The starting design is a nanobody that sits against helices and loops of its target, a STAS domain-containing protein from Streptomyces.

Target sequence: MWLPSQLFEGVIPFTISTQYLDDTVLLMACGEIDRACEPVCDDVLASLPATLSSVVLDMQKVPFMDVTGLHFLCALHRHTTRHRIQLHTRGWRAQPRYVLDSALHLDLQGADLNIAVRAALDLL

Starting nanobody: QVQLQESGGGLVQAGGSLRLSCVASGRGYRLKDVVWFRQAPGKERKFVAAIDDVGTSYAESVKGRFTISRDNAKNTVHLQMNSLKPEDTAVYYCHSFDRSTREQYWGKGTQVTVSS

Predicted structure:
Amino acid sequence: MWLPSQLFEGVIPFTISTQYLDDTVLLMACGEIDRACEPVCDDVLASLPATLSSVVLDMQKVPFMDVTGLHFLCALHRHTTRHRIQLHTRGWRAQPRYVLDSALHLDLQGADLNIAVRAALDLL
Amino acid sequence: QVQLQESGGGLVQAGGSLRLSCVASGRGYRLKDVVWFRQAPGKERKFVAAIDDVGTSYAESVKGRFTISRDNAKNTVHLQMNSLKPEDTAVYYCHSFDRSTREQYWGKGTQVTVSS
């Protein structure tokens, strides 16, 4: 049984677990995403084999993210696109969903970010 | 056409409480994904709290003081604001995302003023 999310989120650091099944990797993100999470995100990106067929990013356990989450999504989309890997995302919570929608609504710099967000929302 | 309406704002002394409500009207729209934001004069709009089918989340500055909840029978989302501080003074907006149509809805905001 989970502790109340408010208390639980205050003591558990952000993590991304990886599970490999054949040529697919499942990235399970857990916890709040902010600037302190950059090392975890960078390590995961560096660990992804270029030979994967697909990557699934699961955001079900991420109740909050700031712009760091957008940067991670953009970097992930860039890596998978470069190596012709299929990227799928799922489990977007309400606050992270708003961050994605805000990025689309704003005239943000960087076409890569806009494309990554559209892909995450299945708009492409 | 869907419209959101906030209510429950006002003037309150520091340490007091207010309960904000967000209701939706039009097209039979059911509030599911709701996010509260606030905007102080001259500042950017900031996240306060969110509720969805999985649970809730809160900005660090309001954890333990604010509680977001949904009353499905009344199609209403509430923000219970306790132990209010002058720093909580802002216009509060509710936002809802319709996952089926991918449309976003905003309320016009309700003013909360906390005097010292």

Numbering runs sequentially along each chain, without an antibody scheme. CDR1 rests on target A94, CDR2 meets target Q60, P63, R93 and A94, and CDR3 reaches target W92, R97, Y98, D101 and L123. The framework also takes part, with binder F37 and W106 against target Y98 and binder F47 against target F64 and Q95.

All structures and effects on binding are predictions, not measurements. Each candidate adds one mutation to the reference, the best binder so far.

Hypothetically, would G55->T in CDR2 make the starting design better or worse at binding?

Result: Worse, by prediction. Binder G55 only grazes target R93, and with threonine the binder cannot be placed reliably. The loop may need glycine's small size or backbone freedom.

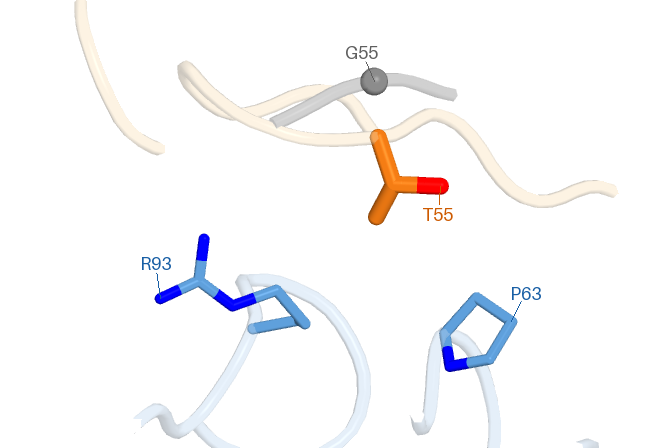
G55->T near target P63 and R93, with the old residue gray, the new one orange and target residues blue. In every panel, a dashed line is a polar contact in that particular model; a bond that most other predictions lack is treated as absent in the text.

Is D52->S in CDR2 worth making?

Result: Probably not; binding is predicted to fall. Binder D52 lies against target R93 and A94, forming a salt bridge to the arginine and a hydrogen bond to the alanine's backbone. Serine gives no dependable binding arrangement, plausibly because a short, neutral side chain cannot replace that charge pair.

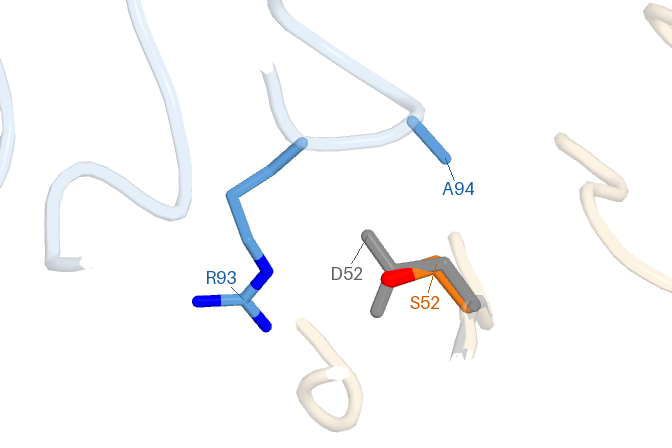
D52->S overlaid on the reference pose, beside target R93 and A94.

Does the candidate with R99->Y in CDR3 bind more tightly or more loosely than the reference?

Result: More loosely, as modelled. Binder R99 sits near another positive charge, target R97, but also hydrogen-bonds to the backbone of target W92. Tyrosine leaves the complex uncertain, suggesting that the bond is worth more than relief from the repulsion.

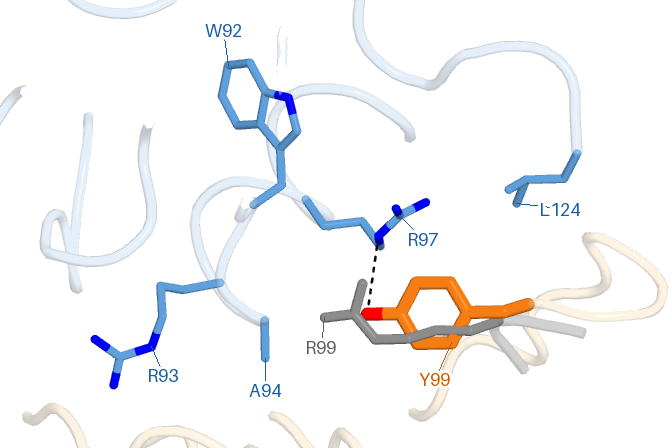
R99->Y among target W92, R93, A94 and R97.

Would R102->I in CDR3 help or hurt binding?

Result: It is predicted to hurt. Binder R102 also lies near target R97, while leaning on target L123. Isoleucine might seem a natural partner for leucine, yet no convincing fit emerges. Arginine's longer reach may matter.

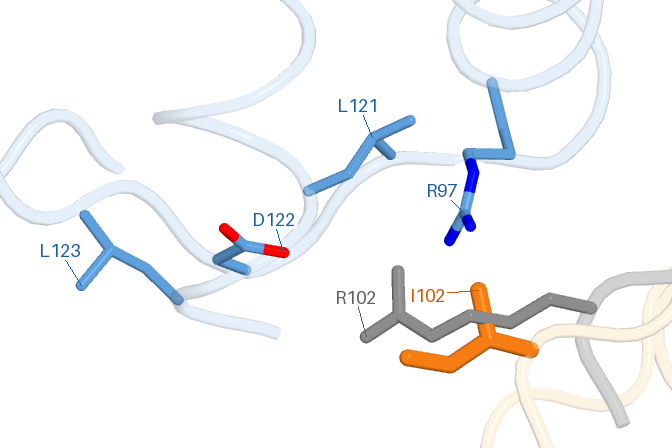
R102->I with target R97, D122 and L123.

Consider S57->H in CDR2. Is it worthwhile?

Result: Probably, yes. A large gain is predicted, and this candidate becomes the reference. Serine touches target P63 and hydrogen-bonds to its backbone. Histidine gives up that bond but stays against the proline, while also contacting and hydrogen-bonding to target E32. Its ring apparently spans both residues, offering a flat face and a donor suited to a carboxylate.

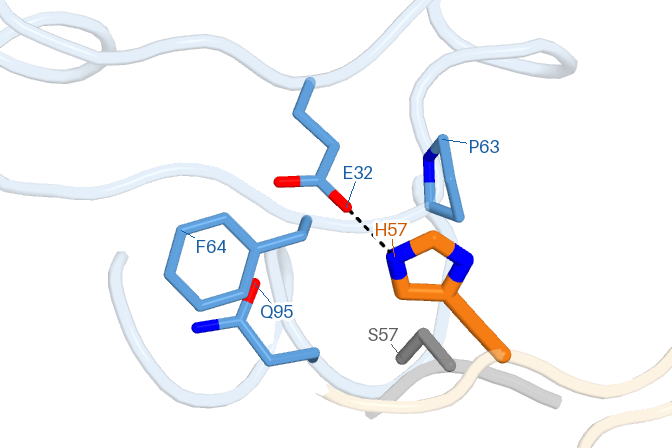
S57->H with target E32, P63, F64 and Q95.

Does D52->N in CDR2 tighten or loosen binding relative to the new reference?

Result: Much looser binding is predicted. Asparagine has nearly the shape of aspartate and can still make hydrogen bonds, but cannot form the salt bridge to target R93. That so close a substitute leaves the binder's position unresolved points to the importance of the negative charge.

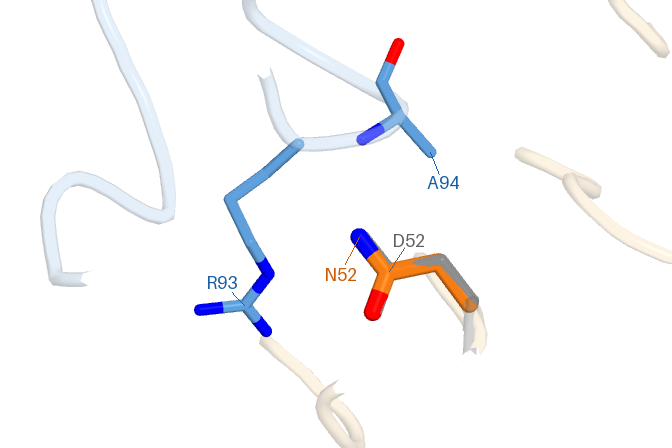
D52->N overlaid on the reference pose, beside target R93 and A94.

Would the binder be better or worse with H57->T in CDR2?

Result: Worse, in the prediction. Threonine behaves like the original serine, touching target P63 and bonding to its backbone. It loses histidine's contact with target E32, which supports that interaction as the source of the earlier gain.

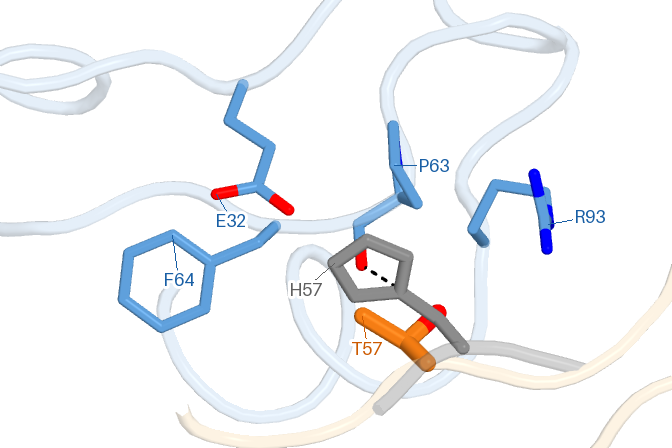
H57->T with target E32, P63, F64 and R93.

Is there a case for V54->S in CDR2?

Result: Not for binding; little change is expected, and the reference keeps valine. Binder V54 rests against target Q60 and R93. Serine still touches the arginine and swaps packing against the glutamine for a hydrogen bond, apparently an even trade.

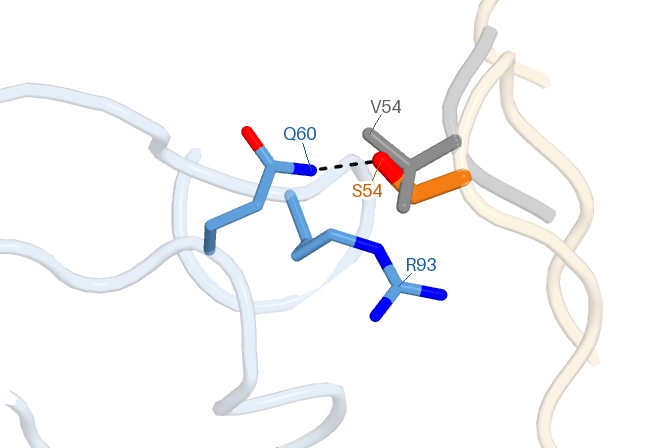
V54->S beside target Q60 and R93.

With H57->Y in CDR2, is the target held more tightly or more loosely?

Result: Far more loosely, as computed. Histidine's fit against target E32 and P63 gives way to an uncertain complex. Tyrosine also has a ring and a donor, but it is longer and may not fit the same space.

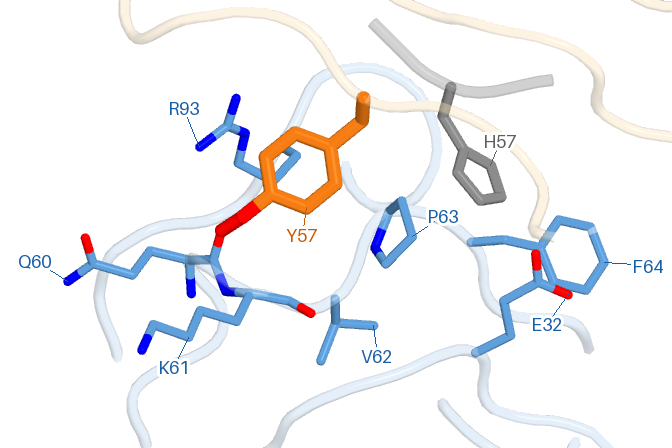
H57->Y near target E32, Q60, P63 and F64.

Suppose CDR2 carries D52->R. Would the nanobody be worse at holding the target or better?

Result: Much worse, by prediction. Arginine puts a positive charge where aspartate pairs with target R93, and the binder finds no reliable placement. Repulsion and added bulk probably compound the loss of the salt bridge.

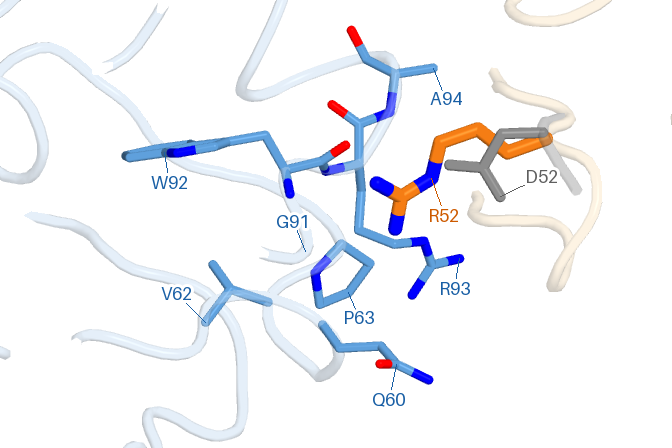
D52->R overlaid on the reference pose, near target P63, W92, R93 and A94.

Would D33->I in CDR1 be worth adopting?

Result: Probably not; a large drop in binding is predicted. Aspartate and isoleucine both lie against target A94, so the contacts do not explain the loss. A hydrophobic neighbour is no guarantee that a hydrophobic mutation will help.

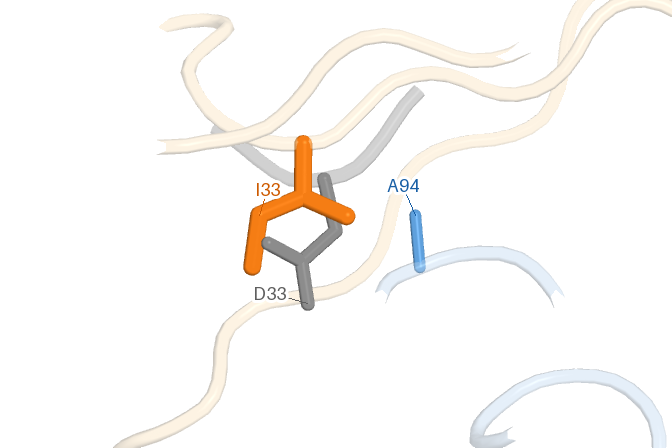
D33->I beside target A94.

Does H57->K in CDR2 strengthen or weaken the hold on the target?

Result: It is predicted to weaken it greatly. Lysine could in principle pair with target E32, but no trustworthy arrangement appears. A flexible, charged chain seems a poor substitute for a compact ring touching both target E32 and P63.

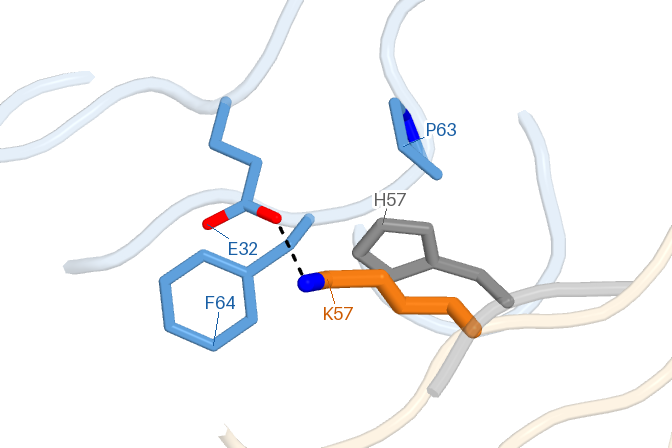
H57->K with target E32, P63 and F64.

Hypothetically, would D52->W in CDR2 improve binding or impair it?

Result: Severe impairment is predicted. Tryptophan lacks the carboxylate that engages target R93 and the backbone of target A94, and may crowd both. As with serine, asparagine and arginine here, the modelled complex is unreliable.

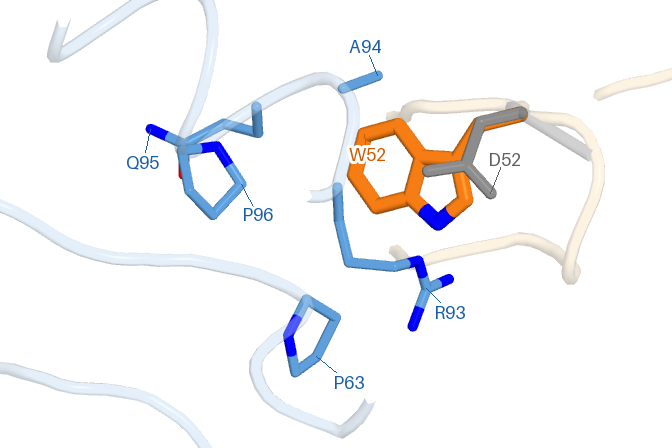
D52->W overlaid on the reference pose, near target R93, A94 and Q95.

What about D33->L in CDR1: is it worth it?

Result: Probably not; binding is expected to fall, though less than with isoleucine. Leucine keeps aspartate's contact with target A94, again leaving no clear cause. Both results suggest that aspartate's polarity or smaller size is useful here.

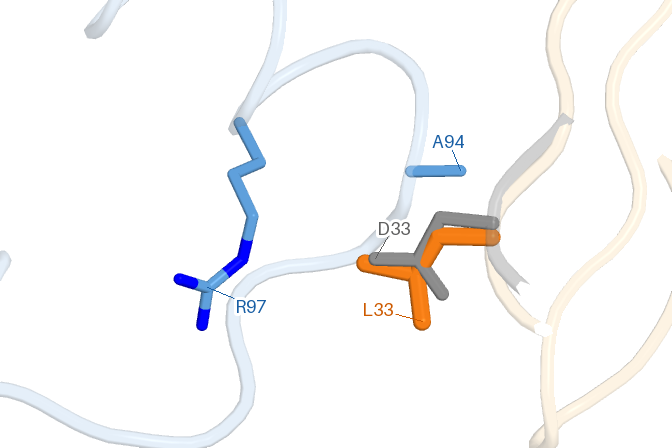
D33->L with target A94 and R97.

Does the candidate with V54->L in CDR2 bind more tightly or more loosely?

Result: More tightly, as modelled, and it becomes the reference, retaining binder H57. Leucine meets the same target residues as valine, Q60 and R93. Its extra carbon may let it settle more closely against the nonpolar stretches of their side chains.

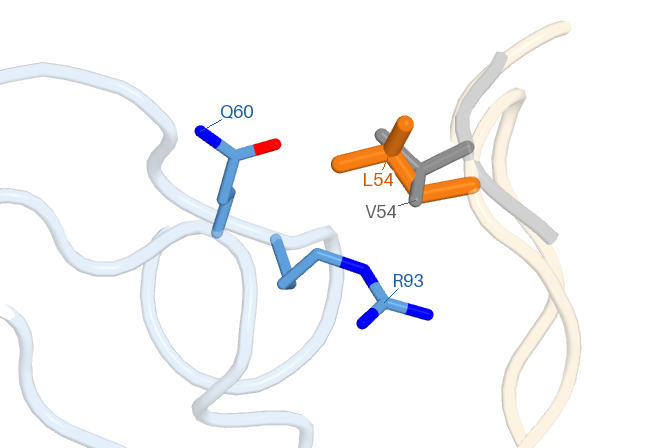
V54->L beside target Q60 and R93.

Would Q104->R in CDR3 leave the nanobody worse at binding the target or better?

Result: Better, by prediction, so R104 joins H57 and L54 in the reference. Before this mutation, binder Q104 only brushes target Y98 and D101. Arginine lies against target D101 and H105, making a salt bridge to the first and a hydrogen bond to the second. Its length and charge appear well matched to this helix.

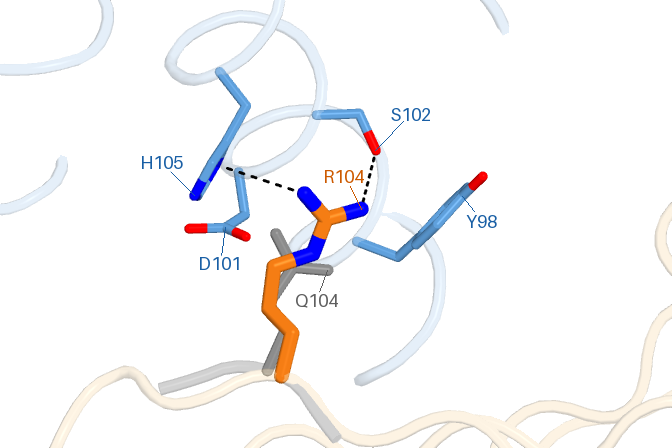
Q104->R with target Y98, D101, S102 and H105.

Is L54->E in CDR2 worth making?

Result: Probably not; weaker binding is predicted, and leucine stays. Glutamate keeps contact with target Q60 and R93 and hydrogen-bonds to the glutamine, but forms no salt bridge with the arginine. The new bond may not repay the cost of drawing a charged group out of water.

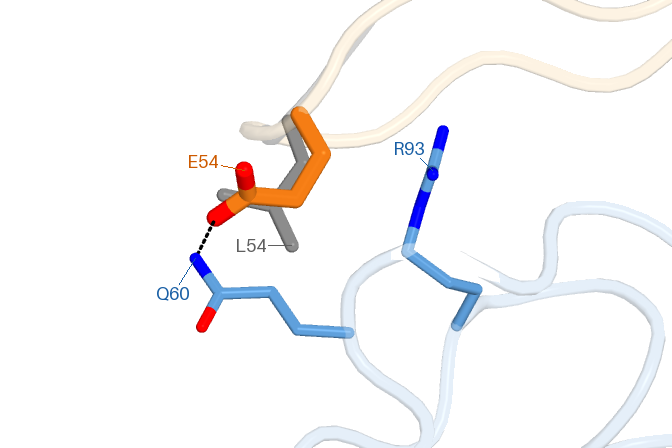
L54->E beside target Q60 and R93.

The best design overall carries V54->L, S57->H and Q104->R. It is predicted to bind far better than the start, with a confidently modelled interface.

Final nanobody: QVQLQESGGGLVQAGGSLRLSCVASGRGYRLKDVVWFRQAPGKERKFVAAIDDLGTHYAESVKGRFTISRDNAKNTVHLQMNSLKPEDTAVYYCHSFDRSTRERYWGKGTQVTVSS

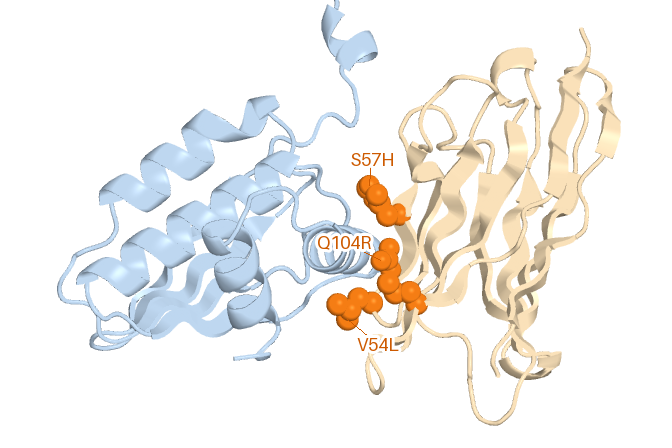
The final complex, with the target pale blue, the binder pale orange and the mutated side chains as orange spheres.

For this target, the predictions favor a binder whose CDR2 offers aspartate at 52 to target R93 and A94, histidine at 57 to target E32 and P63, and a nonpolar leucine at 54 to target Q60 and R93. In CDR3, they favor a long, positive arginine at 104 for target D101 and H105. Binder F37, H95 and W106 surround target Y98, binder F47 covers target F64 and Q95, and binder F97 meets target R97 and D101, although no candidate tests these contacts.

The predictions argue against removing the binder's negative charge at 52, putting a small hydroxyl side chain, tyrosine or lysine at 57, or placing isoleucine or leucine at 33. Polar side chains at 54 bring no expected gain despite their hydrogen bonds. Binder G55, R99 and R102 appear best kept, even though both arginines start out near the like charge of target R97.